# Design review of a nanobody against a bacterial transcriptional regulator

The target was a DNA-binding transcriptional regulator from the bacterial candidate phyla, possibly a single domain of the full protein. Its binding site spanned helices in the middle and later parts of the chain, an intervening loop and the C-terminal tail.

Target sequence: MKNLDDRDNWKNEDTTRLFRAVLELKTVNEAEMFFRDLMTPQEIETFAERFKVAELLTKGVSYREIYKQTKVSTATITRINQWLERGMGGYKMAISRLNLTGKHQHTKTGTVL

Starting nanobody (VHH, 122 residues): QVQLQESGGGLVQAGGSLRLSCAASGNTSSISLSGWYRQAPGKERELVAGIFKTGLTFYADSVKGRFTISRDNAKNTVYLQMNSLKPEDTAVYYCAVVSSDKYSVVNYTLYWGQGTQVTVSS

Predicted structure:
């Protein structure tokens, strides 16, 4: 399977510096401060919506139902799904870590059947 | 509720293989993500591998190419095939699943298994 981002023209010292700064953020509040300085409210909302679409897609939610919830176009949902499946793996990594490591989740111990 | 039962741990020589199993029971239809994490003494737990309801998989860089996660939907069981084991893989391995309303990204519950010890001797 080909990686959709095989054309890596966007990587440079400036983008690397940006992502190093992102890695210094330690709390949701710190991330909100930094990204609100960097982005407009519309940009924040758009990217949050894209992430939600990716999450719904990993749950097997149909495109029709995603549209009902989000009003994101089928074309946009398709593009997000392409990146979820064949992109850099970033959506899968972030969603897995957010949901499985339990940082902000209710946790239960399993029992023997 | 969801109940999890791990099996397959044990002692193995470096370079060897083990297969961990995690059988799920209860309200398994709400499981959207299953995975394995591990915790070595004195270290923070690490997400090792995950498999989404759709079949997409994720691996930590430290195990990529050596470990394979898979799922048998008929048995509600998730497997972790661990090959080319190293002493650094020694840890308690926990099965984990995410149960959530299908249409919600904010309301989810994480269930853990009891853990199974994997010890890799040099």
């Amino acid at each position: 399977m080909k990686n959709l981002d095989d054309r890596d023209n966007w990587k440079n010292e400036d983008t690397t510096r940006l992502f190093r700064a992102v890695l210094e953020l330690k709390t949701v509040n710190e991330a909100e401060m930094f990204f609100r300085d960097l982005m407009t409210p519309q940009e924040i909302e758009t990217f949050a919506e894209r992430f939600k679409v990716a999450e719904l897609l990993t749950k097997g939610v149909s495109y029709r139902e995603i549209y009902k919830q989000t009003k994101v176009s089928t074309a946009t949902i398709t593009r997000i799904n392409q990146w979820l499946e064949r992109g850099m793996g970033g959506y899968k990594m972030a969603i897995s870590r957010l949901n499985l490591t339990g940082k902000h989740q209710h946790t239960k111990t399993g029992t023997v059947l | 509720q969801v109940q999890l039962q791990e099996s397959g741990g044990g002692l193995v020589q470096a370079g060897g293989s083990l297969r961990l199993s995690c059988a799920a029971s209860g309200n398994t239809s709400s499981i959207s993500l299953s995975g394995w994490y591990r915790q070595a003494p004195g270290k923070e737990r690490e997400l090792v591998a995950g498999i989404f309801k759709t079949g997409l998989t994720f691996y930590a860089d430290s195990v990529k190419g050596r470990f394979t996660i898979s799922r048998d939907n008929a048995k509600n069981t998730v497997y972790l095939q661990m090959n080319s084991l190293k002493p650094e893989d020694t840890a308690v391995y926990y099965c984990a699943v995410v149960s959530s309303d299908k249409y919600s990204v904010v309301n989810y519950t994480l269930y853990w298994g009891q853990g199974t010890q994997v010890t890799v001797s040099s």

All structures, and the effect of every change on binding, were computed rather than measured. Residues are numbered sequentially along each chain, without an antibody numbering scheme. Each round started from the parent sequence, meaning the best design up to that point.

Round 1. T109N in the binder was expected to leave affinity for the target intact. Threonine and asparagine, both small and polar, rested against target H106 from this CDR3 position, so the exchange apparently mattered little. The parent sequence kept its threonine.

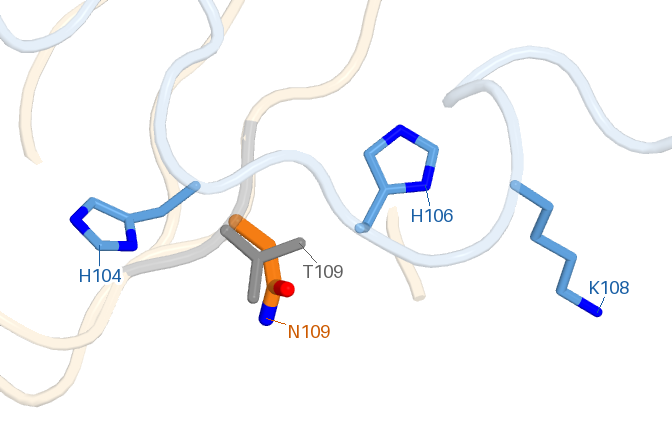
T109N beside target H104, H106 and K108, with the old side chain in gray, the new one in orange and target residues in blue. Each close-up shows one of several predicted models, with close polar atoms joined by dashes; the discussion ignores those that don't recur across predictions.

Round 2. If the binder took on Y103V, its engagement with the target was predicted to be impaired. The CDR3 tyrosine had lain against target V61 and E65 and made a backbone hydrogen bond to Q69. Valine may have been too short to cover that patch, but the variant could not be placed reliably and was dropped.

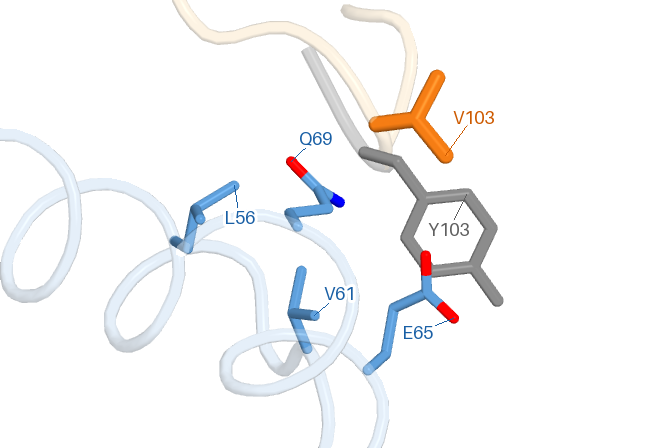
Y103V with target L56, V61, E65 and Q69.

Round 3. With G35E in place, predicted binding was far weaker than for the parent sequence. This CDR1 glycine had only grazed target L100. No dependable binding geometry emerged for the variant, though a larger, charged side chain plausibly fitted poorly beside that leucine. Glycine stayed.

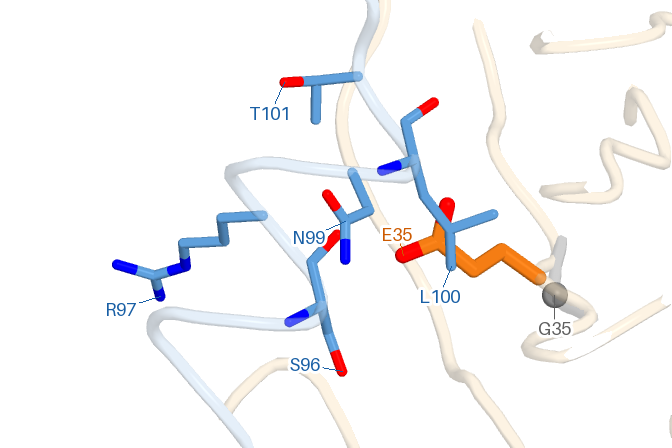
G35E laid onto the parent's pose, with target S96, R97, N99, L100 and T101.

Round 4. Carrying Y103E, the binder was predicted to bind worse. Glutamate kept the backbone hydrogen bond to target Q69, but lost the packing on V61 and brought a negative charge close to E65. Together with round 2, this suggested that the patch suited a large, uncharged side chain, and tyrosine was retained.

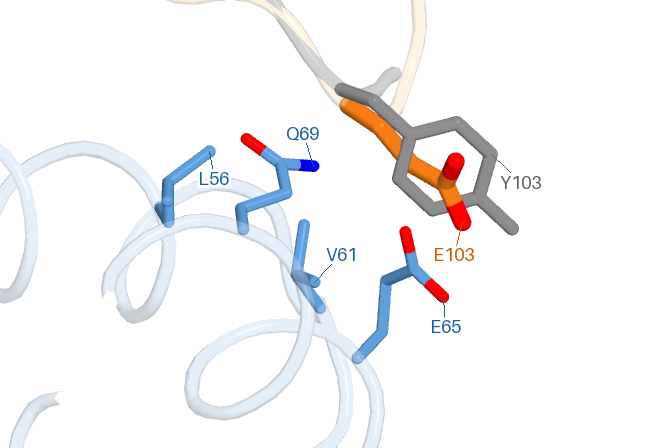
Y103E with target L56, V61, E65 and Q69.

Round 5. Swapping in F58Y gave a stronger predicted binder. The CDR2 ring still lay against target K92, M93 and S96, and the tyrosine added a hydrogen bond to R97. Framework W112 also gained contact with target K108. The likely benefit was a polar interaction from the new hydroxyl at no cost in packing, and F58Y entered the parent sequence.

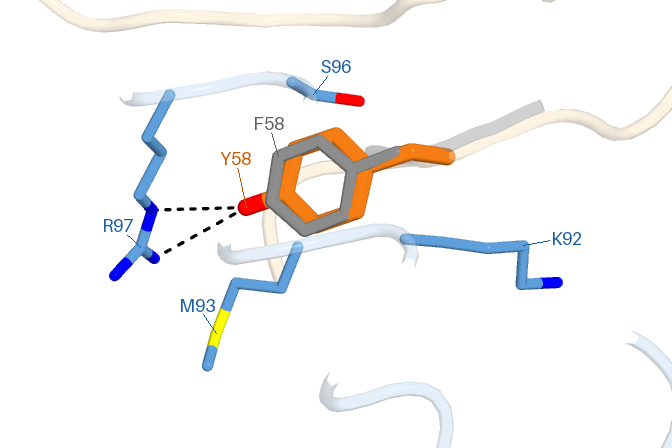
F58Y with target K92, M93, S96 and R97.

Round 6. When S34M was introduced into the parent sequence, modelled binding was weakened. The CDR1 serine had brushed target L100, whereas methionine found no consistent partner. Framework Y37 gained packing on target L100 and a hydrogen bond to its backbone, while binder W112 lost contact with target T109. These mixed shifts did not clearly explain the result, and serine stayed.

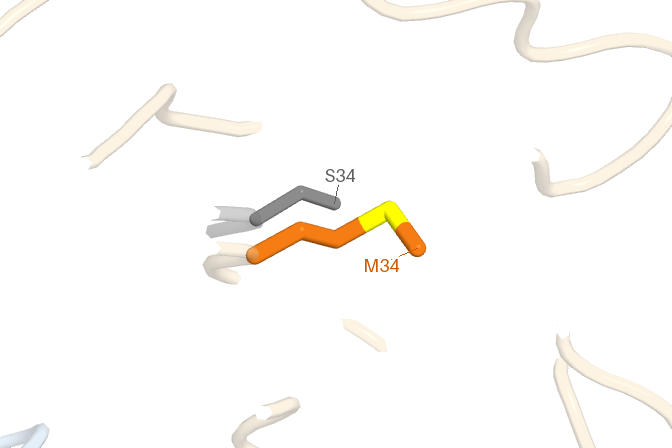
S34M, with no target residue near enough to be drawn.

Round 7. G35L in the binder was expected to lower affinity. Leucine made only glancing contact with target S96. Binder L33 and L47 lost their packing on target L100, which binder Y37 and W112 picked up, and binder Y58 lost contact with target S96. Since both charged and hydrophobic replacements had fared worse, limited room was the likely problem, and glycine remained.

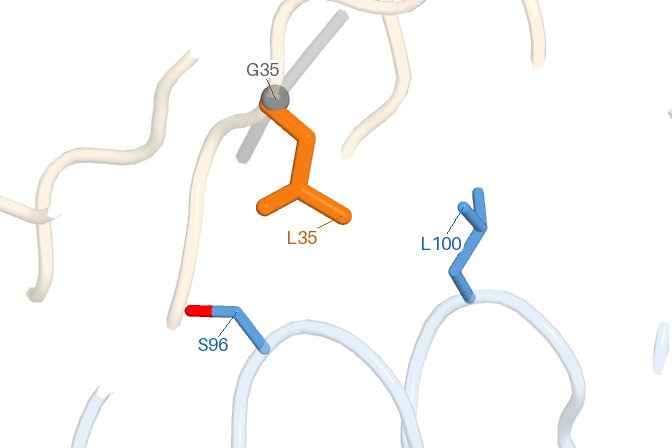
G35L with target S96 and L100.

Round 8. If the binder took on S32R, its engagement was expected to suffer. The CDR1 serine had lightly touched target T58 and K59. Arginine packed against K59 but put two positive charges close together, and binder W112 lost contact with target K108. Repulsion was a plausible cause, and the change was set aside.

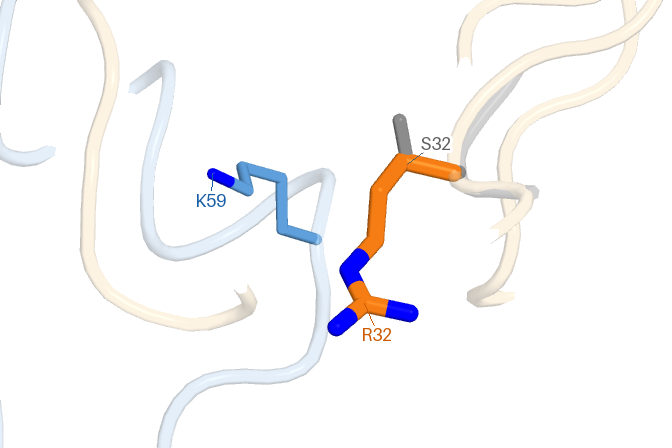
S32R with target K59.

Round 9. With S32D, Y108L and Y111F in place, predicted binding was stronger than for the parent sequence. Binder D32 packed against target K59 and formed a salt bridge with it. In CDR3, L108 kept the tyrosine's contact with target N99 but lost Q105, and F111 gave up the contact with target T109. The salt bridge was an attractive explanation given round 8, but no variant isolated it. All three changes were carried forward.

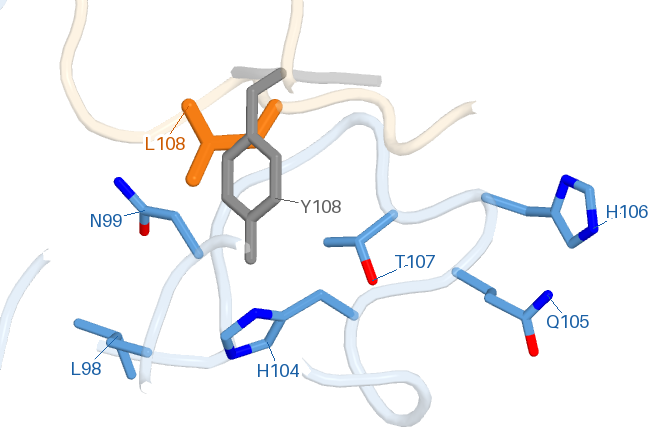
Y108L with nearby target residues, including N99, Q105 and H106.

Round 10. Carrying S100N, the binder was expected to bind the target less well. The CDR3 serine had made a hydrogen bond to target K59, which asparagine scarcely contacted. Although also polar, the longer side chain probably could not reproduce the serine's geometry, and it was not adopted.

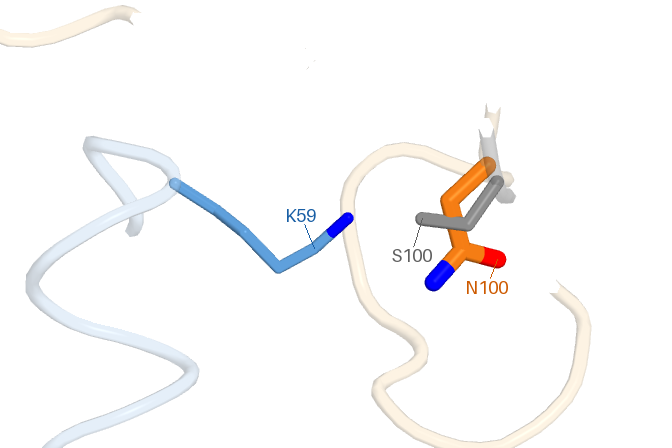
S100N with target K59.

Round 11. Swapping in V106Y left a design predicted to bind much like the parent sequence. Valine at this CDR3 position had no stable target contact, and tyrosine only skimmed target K52. The position appeared peripheral, and valine was kept.

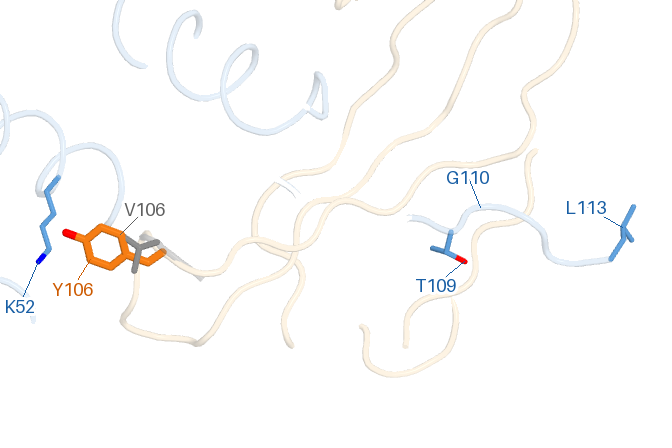
V106Y with target K52, T109, G110 and L113.

Round 12. When K53I was introduced, computed binding improved. The CDR2 lysine had made marginal contact with target T58 and K59, whereas isoleucine settled against K59. A lysine's hydrocarbon stem offers a surface for nonpolar packing, and removing a nearby positive charge may also have helped. K53I joined the parent sequence.

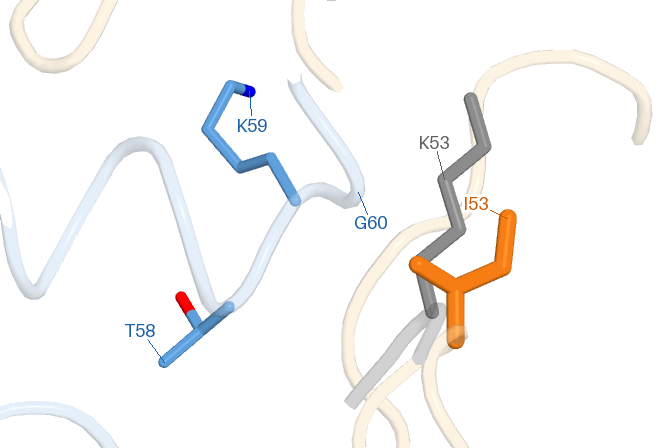
K53I with target T58, K59 and G60.

Round 13. F52D, K102D and T109D together were expected to lower affinity sharply. In the parent, CDR2 F52 had packed against target T58, K92, I95 and S96. In CDR3, K102 had rested on target V61, and T109 had just reached target H106. The variant had no trustworthy pose and was discarded. Burying a charge in place of the ring was a plausible cause, but the three effects could not be separated.

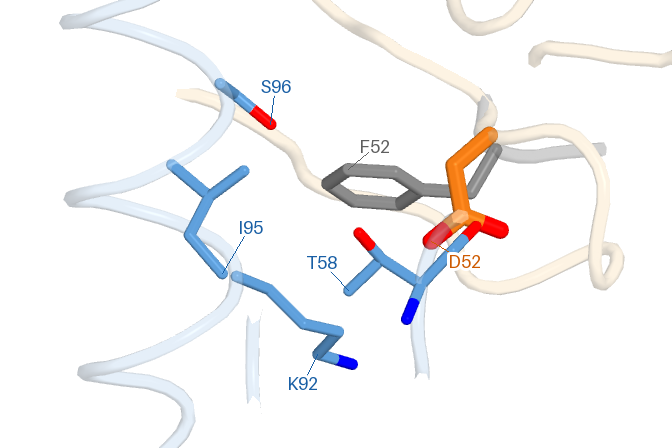
F52D laid onto the parent's pose, with target T58, K92, I95 and S96.

Round 14. If the binder took on S100V, its engagement was predicted to be severely impaired. Valine has no hydroxyl, and the hydrogen bond to target K59 gave way to a faint contact. New packing between binder W112 and target K108 apparently did not compensate, and serine was retained.

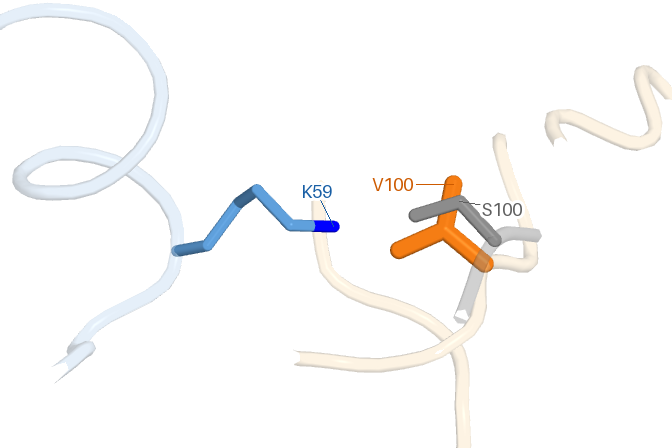
S100V with target K59.

Round 15. With S100D in place, modelled binding was far weaker than for the parent sequence. Aspartate formed a salt bridge with target K59, but neighbouring binder D101 lost its backbone hydrogen bond to the same residue. Alongside the asparagine and valine results, this suggested that serine's small size and hydrogen-bond geometry mattered more here than complementary charge. The parent sequence stood.

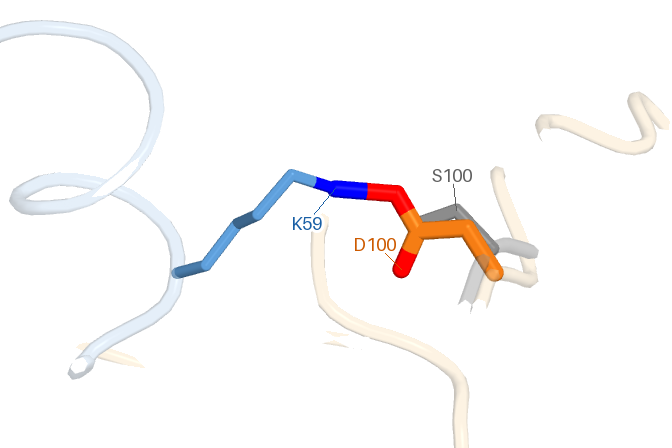
S100D with target K59.

Round 16. Carrying F52L, the binder was predicted to bind far worse. The variant could not be positioned with confidence, so its contacts were unknown. Leucine is hydrophobic but smaller and not flat, which suggested that the surface formed by target T58, K92, I95 and S96 needed the ring's size or shape. Phenylalanine stayed.

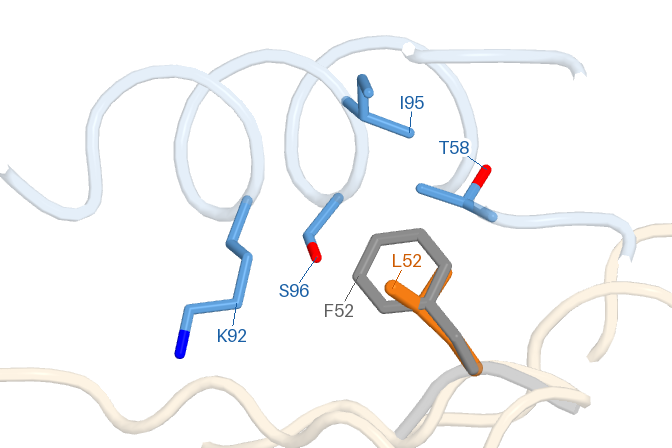
F52L with target T58, K92, I95 and S96.

Round 17. Swapping in F52P, V98P and L110M gave a much weaker predicted binder. Besides removing the F52 ring, this altered two CDR3 residues that had packed on target L100, with V98 also contacting target N99. No reliable pose emerged. Round 16 suggested that losing the ring could suffice, although the prolines may also have distorted the backbone. None of the changes was kept.

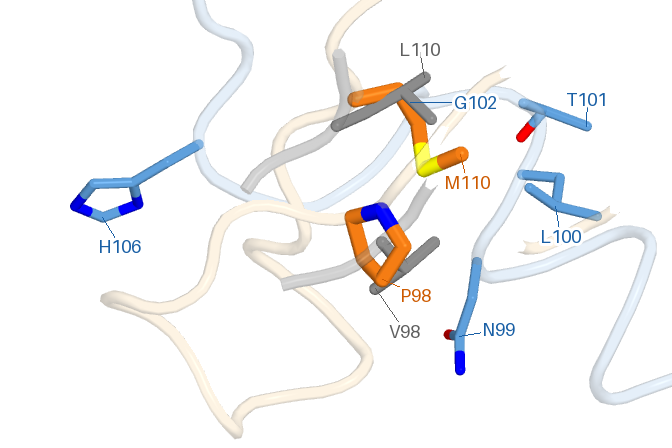
L110M and V98P laid onto the parent's pose, with target N99, L100, T101, G102 and H106.

The best design overall came from round 12 and carried S32D, K53I, F58Y, Y108L and Y111F. It was predicted to bind far better than the starting nanobody, and its interface was modelled with confidence.

Final sequence: QVQLQESGGGLVQAGGSLRLSCAASGNTSSIDLSGWYRQAPGKERELVAGIFITGLTYYADSVKGRFTISRDNAKNTVYLQMNSLKPEDTAVYYCAVVSSDKYSVVNLTLFWGQGTQVTVSS

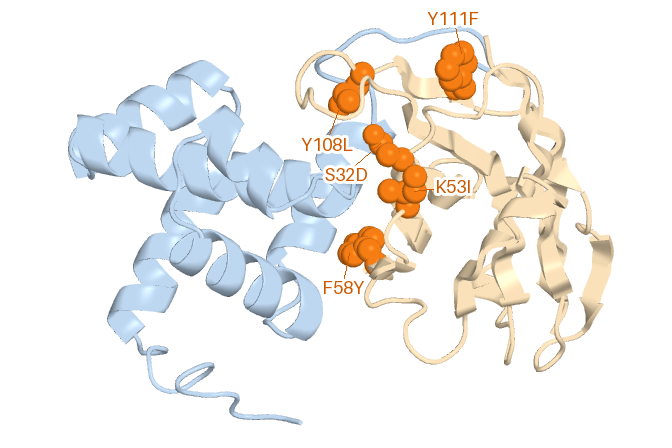
The whole final complex, with the target in pale blue, the binder in pale orange and side chains that differ from the start as orange spheres.

The predictions favored a binder that surrounded target K59, with a salt bridge from D32, nonpolar packing from I53, a hydrogen bond from the small S100, and backbone hydrogen bonds from D101 and S104. They also favored aromatic residues at three binder positions: F52 against target T58, K92, I95 and S96; Y58 against target K92, M93 and S96, with a hydrogen bond to R97; and Y103 over target V61 and E65. Target L100 was held by hydrophobic side chains from binder L33, Y37, L47, V98 and L110, with small residues preferred at nearby binder positions 34 and 35.

On the binder, the predictions argued against losing the ring at 52 or 103, enlarging 34 or 35, placing positive charge at 32 or 53, and replacing S100, even with a residue able to form a salt bridge. Binder positions 106 and 109 each tolerated the one change tested alone, without a predicted gain.